# A minibinder against WD repeat protein 61-like protein

The binder covers a patch of neighbouring strands and their connecting loops near the C-terminus of a fungal WD repeat protein 61-like protein. The patch offers exposed backbone and nonpolar side chains, bordered by charged residues.

Target sequence: MSVAYSKQGGYLASGSESGAVHVFDVASGRLVATLTGHNMPVRSLSFSPDGRFLVSASDDKRIHMYDVAHSSLVAALSGHSSWVLSVAWAPTTSGSGPVDHVASGSSDKKVKLWDIRGKSCLHTFDGHADQVWGVAYNEDGTRLASVSDDKSIRIYSCK

Starting binder, 63 residues: PSELTVVDLDLTPEEVEEFRRDYPFLRGVKDPRELDREIMRIALREFVETGGQLDRDRYRIRQ

Predicted starting complex, target first:
């Protein structure tokens, strides 16, 4: 089971082995959305900085973007050739370019950067020699790190 | 975008013990593969919390 928390949105999300994503309002504890679309395990979840959107990574090789308030799938991103193990939404940076960038790590050994709004892959890093099971942005979104079963940590500039 | 740094997690026994001293929950992690993953999780958290940097004294950096 994978989980994500949005302090700004007040949500907690969980991804299941069935592919369903459940979203809860933290204050009330109530289920507020069941997000469908994946039919294979969800490995990773990340909320947009404002909590309005949620991205998910799955064994179905896809990344989905959901609109939380409307309980709807609004984008599906293809390009990884194996399980997507980790996904992270870039934090908002003031005054600069698109704020809807997402990074992903996969069993295909790739790290990919996505324009989630434009539904396109912006860049692929292929330096890892084994599965990439974790990605994370630094606080201002200028750098990204990836971790892999190849026992290395790679750090990237997102500028 | 570009790749800046590669950090190999090829730790000596002494380096592993330093991590276990700083993060006592690691004493319960017996599988070497899981230990490596837990240490990489710590490194990733440190990266996020320090503005995108890792401690050069603790991690070997290659070009």
């Amino acid at each position: 089971m994978s989980v994500a928390y949005s302090k700004q949105g007040g949500y907690l999300a969980s991804g299941s082995e069935s592919g369903a994503v459940h979203v809860f309002d933290v204050a009330s504890g109530r289920l507020v959305a069941t997000l469908t679309g994946h039919n294979m395990p969800v490995r990773s979840l990340s909320f947009s900085p404002d909590g309005r959107f949620l991205v998910s990574a799955s064994d179905d090789k896809r990344i989905h973007m959901y609109d939380v308030a409307h309980s709807s799938l609004v984008a599906a991103l293809s390009g990884h050739s194996s399980w997507v193990l980790s996904v992270a939404w870039a934090p908002t940076t003031s005054g600069s370019g698109p704020v809807d960038h997402v990074a992903s790590g996969s069993s295909d050994k790739k790290v990919k950067l996505w324009d989630i709004r434009g539904k396109s892959c912006l860049h692929t890093f292929d330096g890892h020699a084994d599965q990439v099971w974790g990605v994370a942005y630094n606080e201002d979104g200028t750098r990204l790190a990836s971790v892999s079963d190849d026992k290395s940590i790679r750090i990237y500039s997102c500028k | 975008p570009s790749e800046l740094t590669v950090v190999d997690l090829d730790l000596t026994p002494e380096e592993v013990e330093e991590f276990r001293r700083d993060y006592p929950f690691l004493r319960g992690v017996k599988d070497p593969r899981e230990l490596d993953r837990e240490i990489m999780r710590i490194a990733l958290r440190e990266f996020v919390e320090t503005g995108g940097q890792l401690d050069r004294d603790r991690y070997r950096i290659r070009q």

All structures and binding effects here come from computation, not measurement. Binder positions run up to 63, while every target residue named is numbered above 100.

Initially, the binder's first strand pairs with the target backbone at Ile153, Ile155 and Ser157, and its third helix lies across Trp133, Ala145 and Val147. Each variant is built on and compared with the baseline, the best design so far.

## Pro1 to Tyr, Arg37 to Val

With tyrosine in place of Pro1 and valine in place of Arg37, the binder is predicted to be comparable to the baseline. The N-terminal tyrosine keeps proline's contacts with target Leu113 and Phe125 and adds hydrogen bonds to His101 and Tyr137. On the helix, valine still touches Trp133 but gives up arginine's salt bridge to Asp149. Gain and loss may cancel, and neither replacement is kept.

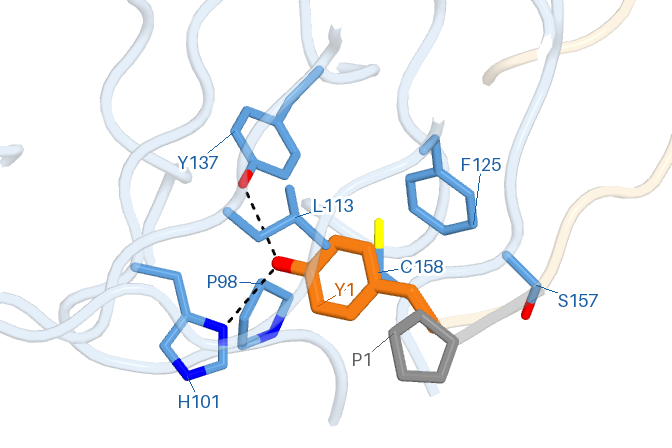
Tyrosine in place of Pro1 near target His101, Leu113, Phe125 and Tyr137, with the old side chain gray, the new one orange and target residues blue. The close-ups each come from a single predicted structure, whose polar contacts are dashed; the discussion ignores those that don't recur across predictions.

## Pro1 to Asp, Leu54 to Asp

Aspartate in place of both Pro1 and Leu54 makes the modelled binding far worse. Proline's contacts with target Leu113, His123 and Phe125 vanish, as do those of the loop leucine with Ile153 and Ile155. The binder's strand also loses its hydrogen bond to Ser157 and salt bridge to Arg154. Charged side chains probably suit these largely nonpolar spots poorly, and the pair is dropped.

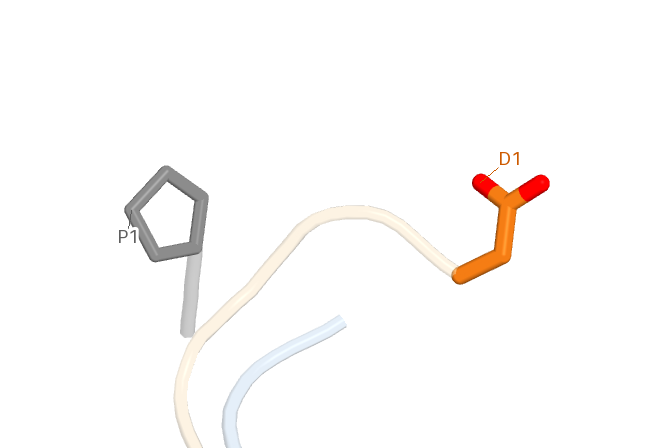
Aspartate in place of Pro1, with the old binder overlaid on the new pose and no target residue near enough to draw.

## Gly52 to Met

Methionine in place of Gly52 looks like a wash in the prediction. This loop position trades a backbone hydrogen bond to target Arg143 for packing against Tyr137, Asn138 and Arg143 through Ala145. Binder Phe47 meanwhile loses Asn138 and Arg143, so methionine may largely be taking over surface already covered. Glycine stays.

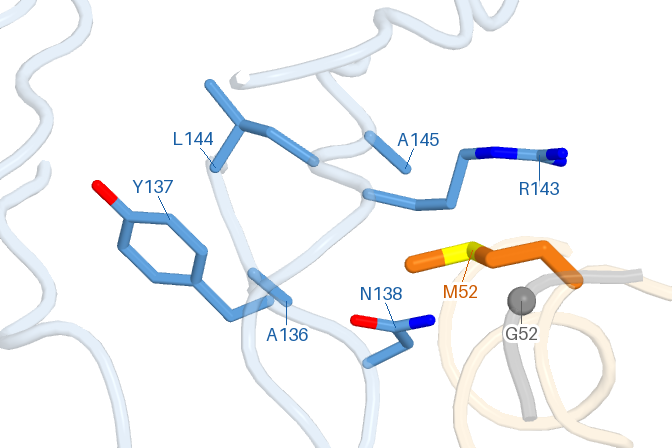
Methionine in place of Gly52 beside target Tyr137, Asn138 and Arg143.

## Ser2 to Gly, Arg37 to His

With glycine in place of Ser2 and histidine in place of Arg37, the computed bond with the target is stronger than the baseline's. Glycine preserves the strand's backbone hydrogen bond to target Ser157. Histidine still rests on Trp133 and exchanges the Asp149 salt bridge for hydrogen bonds to both residues. Binder Asp10 also gains a backbone hydrogen bond to Lys151. The two replacements' effects cannot be separated, and both enter the baseline.

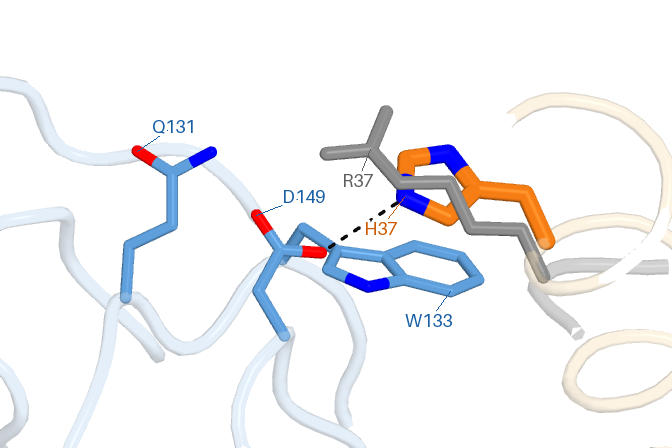
Histidine in place of Arg37 beside target Trp133 and Asp149.

## Thr5 to Ala

On this prediction, alanine in place of Thr5 would make binding stronger. The strand keeps its backbone hydrogen bond to target Ile155 but loses threonine's side-chain contact there, and binder Met40 loses contact with Val147 and Ser148. The contacts do not explain the gain. Alanine is carried forward.

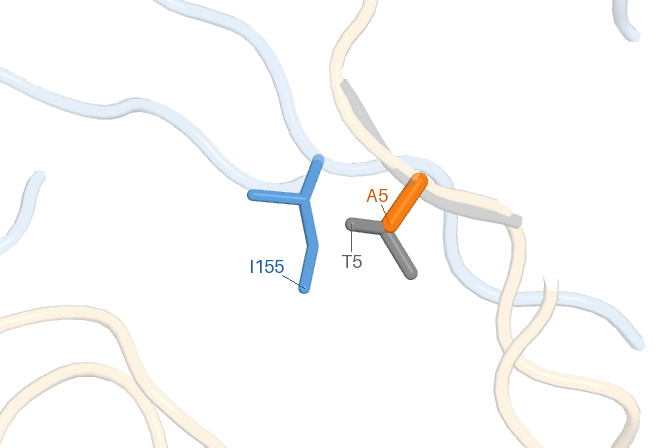
Alanine in place of Thr5 beside target Ile155.

## His37 to Phe, Phe47 to Tyr

Predicted affinity goes down with phenylalanine in place of His37 and tyrosine in place of Phe47, both on the helix. Phe37 lies against target Trp133 but cannot hydrogen bond to Asp149. Tyr47 keeps most of its predecessor's packing but loses Arg143, and binder Gly51 and Gly52 lose their backbone hydrogen bonds to Asn138 and Arg143. The added hydroxyl may disturb that loop, though either replacement could be responsible. Neither is kept.

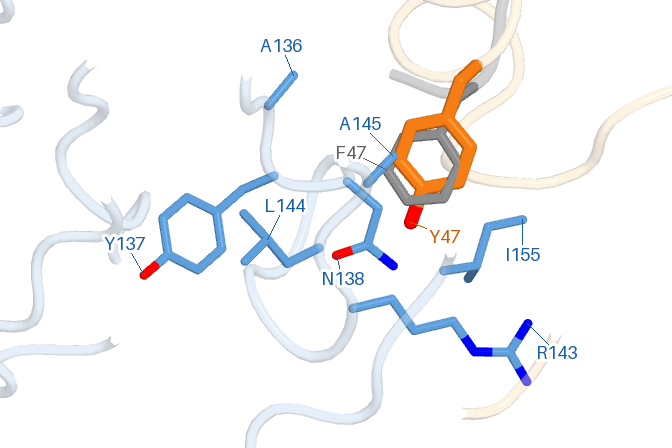
Tyrosine in place of Phe47 among target Asn138, Arg143, Leu144 and Ile155.

## Asp36 to Trp

The binder with tryptophan in place of Asp36 is predicted to be weaker than the baseline. This helix aspartate only grazes target Lys151, whereas tryptophan packs against it. However, binder Met40 loses Lys151 and His37 loses its hydrogen bond to Asp149, suggesting that the large ring unsettles its neighbours. Aspartate stays.

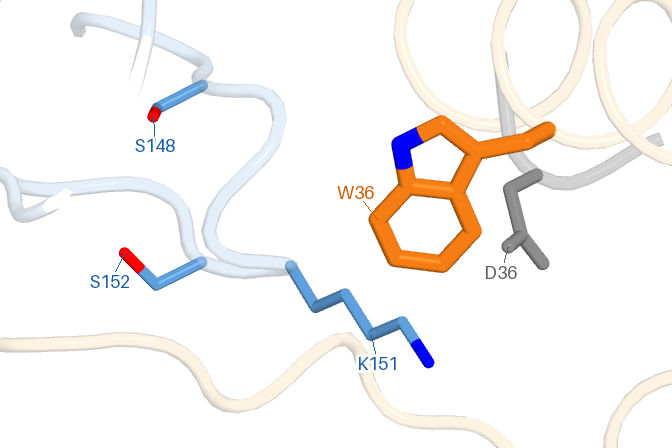
Tryptophan in place of Asp36 beside target Lys151.

## Val6 to Arg

Arginine in place of Val6 makes no real difference to modelled binding. Both side chains lie against target Arg154 from the binder's strand, although arginine brings a like charge close. Its flexibility may soften the repulsion. The baseline is unchanged.

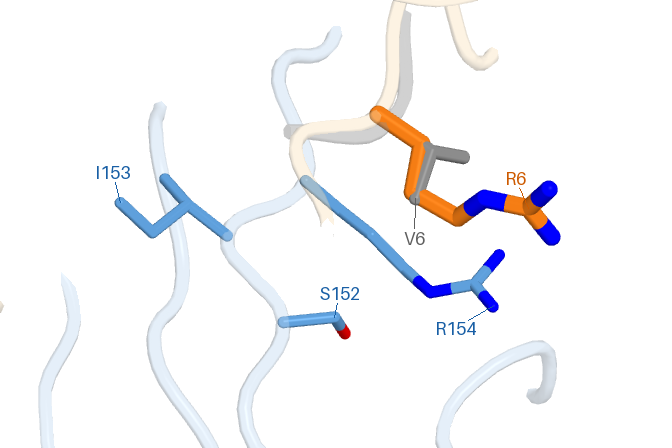
Arginine in place of Val6 beside target Arg154.

## Val48 to Thr, Gln53 to His

Threonine in place of Val48, with histidine in place of Gln53, comes out about even in the prediction. Like valine, the similarly shaped threonine only skims target Ala136 through Glu139 from the helix. In the loop, histidine turns a glancing contact with Arg143 into a hydrogen bond, without evident benefit. Neither is adopted.

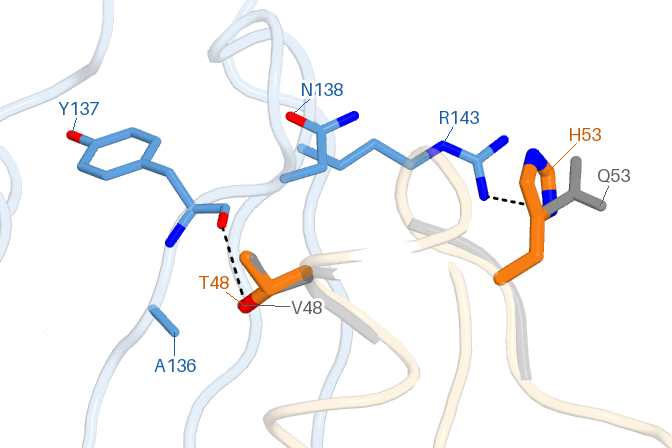
Threonine in place of Val48 and histidine in place of Gln53 near target Asn138 and Arg143.

## Gly51 to Ser

With serine in place of Gly51, the computed bond is about as strong as the baseline's. This loop position hydrogen bonds to target Asn138 through its backbone in both cases, so the small side chain seems to matter little. Glycine is retained.

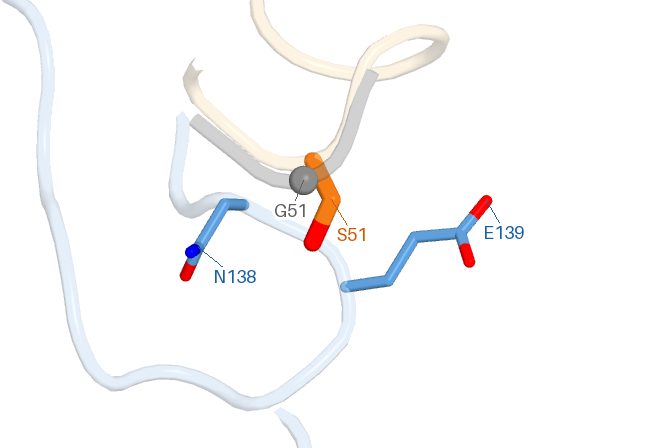
Serine in place of Gly51 near target Asn138 and Glu139.

## Glu3 to Tyr, Leu9 to Ile

Tyrosine in place of Glu3 and isoleucine in place of Leu9 would weaken binding, on this prediction. Tyrosine keeps the strand's contacts with target Phe125 and Tyr156 but cannot form glutamate's salt bridge to Arg154. Isoleucine, in the following loop, preserves the Ile153 contact and backbone bond to Lys151, while binder Asp10 loses its salt bridge to that lysine. The lost charge pairs are a plausible cause, and the variant is set aside.

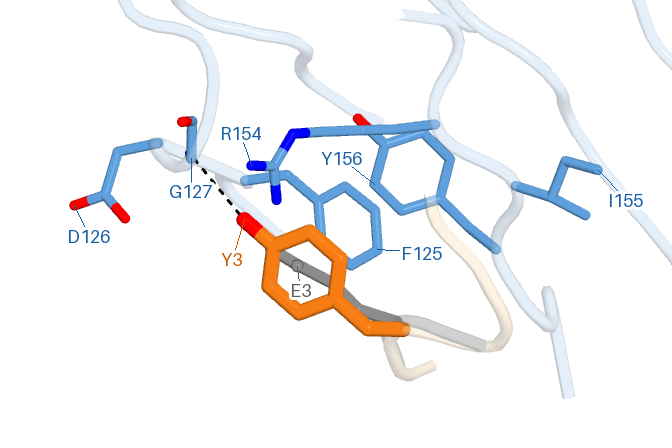
Tyrosine in place of Glu3 near target Phe125, Arg154 and Tyr156.

## Glu3 to Ile, Asp8 to Gln

Predicted affinity falls with isoleucine in place of Glu3 and glutamine in place of Asp8. Isoleucine touches target Arg154 and Tyr156, but the salt bridges from binder positions 3 and 10 again disappear. Further along the strand, glutamine reaches the backbone of Asp150 and Lys151, where aspartate barely met the lysine. These new hydrogen bonds apparently do not compensate, and the baseline stands.

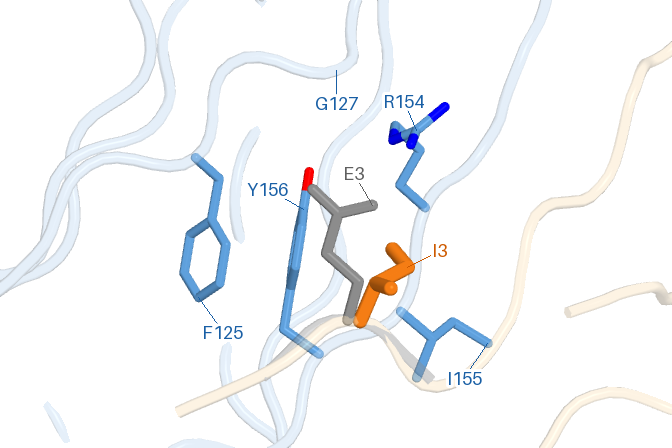
Isoleucine in place of Glu3 near target Arg154 and Tyr156.

## Leu44 to Ile, Phe47 to Tyr

The binder with isoleucine in place of Leu44 and tyrosine in place of Phe47 is expected to bind more weakly than the baseline. Isoleucine keeps the helix's contacts with target Ala136, Ala145 and Val147. Tyr47 again loses Arg143, and both hydrogen bonds from binder Gly51 and Gly52 go too. The repeated pattern implicates tyrosine, although it is never tested alone. Both replacements are discarded.

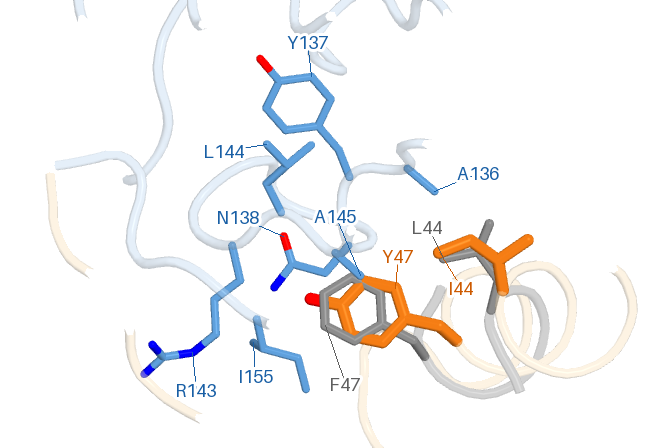
Isoleucine in place of Leu44 and tyrosine in place of Phe47 near target Ala136, Arg143 and Ala145.

## His37 to Ile, Val48 to Asp

Isoleucine in place of His37 and aspartate in place of Val48 make the modelled binding better. Isoleucine leaves target Trp133 and Asp149 for Gly134, and binder Arg33 now engages both vacated residues. Where valine made only glancing contact, aspartate hydrogen bonds to Asn138 and forms a salt bridge with Arg143. That charge pair plausibly helps, but the helix's contacts shift broadly and the credit cannot be divided. Both replacements join the baseline.

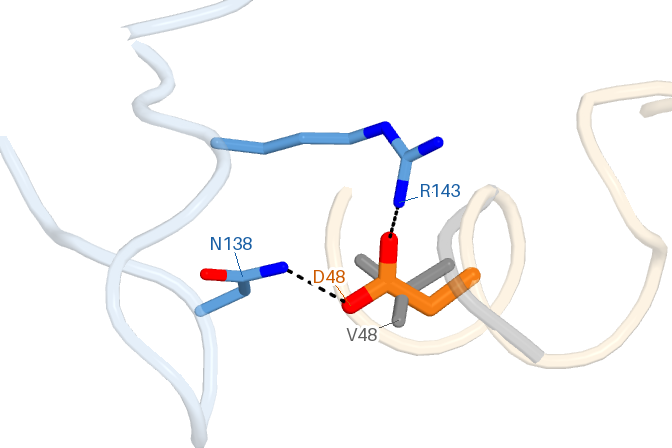
Aspartate in place of Val48 beside target Asn138 and Arg143, with the old binder overlaid on the new pose.

## Glu3 to Leu, Asp48 to Asn

Leucine in place of Glu3, with asparagine in place of Asp48, looks like a large step backward in the prediction. Leucine lies against target Arg154 and Tyr156, while Asn48 hydrogen bonds to the backbone of Tyr137 and Glu139. Neither is charged, so the salt bridges to Arg154 and Arg143 go together, which may explain the size of the drop. Both acidic residues stay.

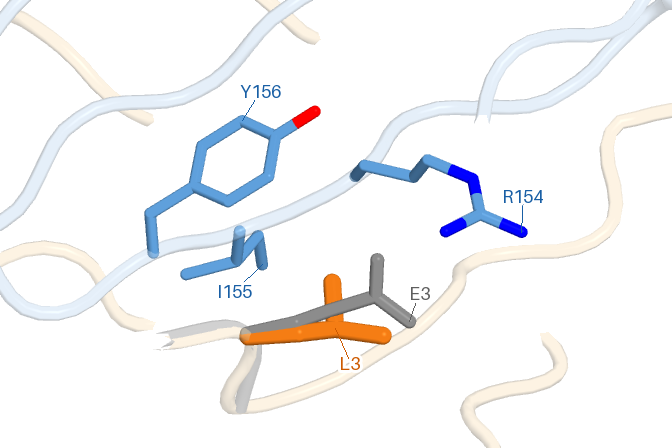
Leucine in place of Glu3 near target Arg154 and Tyr156.

## Met40 to Ser, Asp48 to Gln

With serine in place of Met40 and glutamine in place of Asp48, the computed bond is weaker than the baseline's. Methionine spreads from the helix across target Gly134, Val135, Ala145 through Val147 and Ile153, whereas the short, polar serine touches only Trp133. Glutamine rests on Ala136 and forfeits the bonds to Asn138 and Arg143. Either loss could account for the decline, and neither replacement is kept.

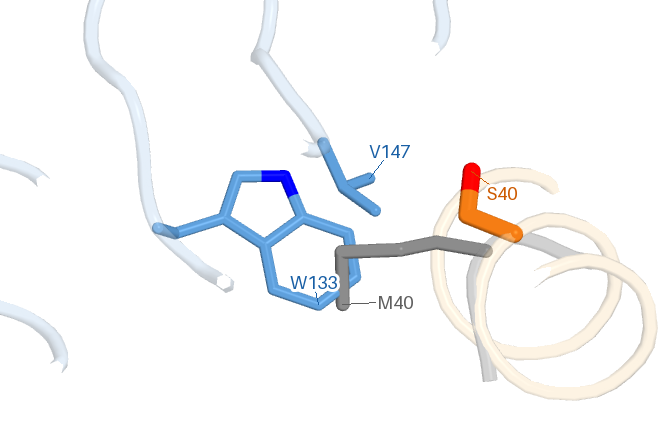
Serine in place of Met40 near target Trp133 and Val147, with the old binder overlaid on the new pose.

## The resulting design

The best design carries glycine in place of Ser2, alanine in place of Thr5, isoleucine in place of Arg37 and aspartate in place of Val48. It is predicted to bind far better than the starting binder, with a confidently modelled interface.

Its sequence: PGELAVVDLDLTPEEVEEFRRDYPFLRGVKDPRELDIEIMRIALREFDETGGQLDRDRYRIRQ

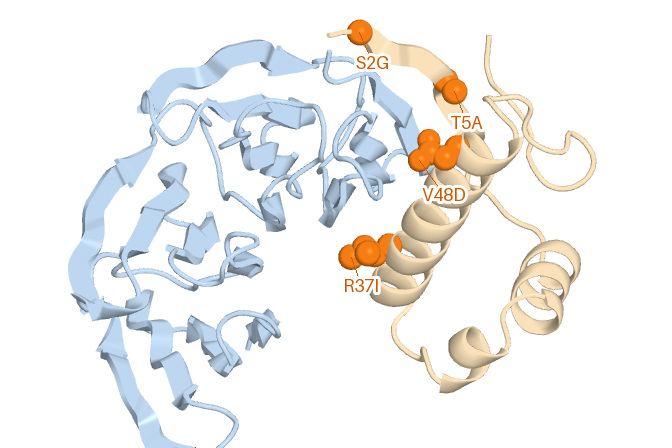
The final complex, with the target pale blue, the binder pale orange and side chains that differ from the start as orange spheres.

## What this target wants from a binder

The predictions favor a strand whose backbone, from binder positions 2 to 9, pairs with target Ser157, Ile155, Ile153 and Lys151. Small residues suffice at positions 2 and 5. They also favor nonpolar coverage: binder Pro1 on target Leu113 and Phe125, and Met40, Leu44 and Phe47 along the stretch from Val147 to Arg143. Position 37 accepts histidine or isoleucine, so it need not carry a charge.

Acidic side chains are favored at binder positions 3 and 48, facing target Arg154 and Arg143. Every variant that removes either charge fares worse, though always alongside a second replacement.

The predictions argue against tryptophan at binder position 36 and, on evidence from paired replacements, against tyrosine at 47, serine at 40, and aspartate at both 1 and 54. Extra contacts alone, such as those from Met52 or His53, bring no predicted gain.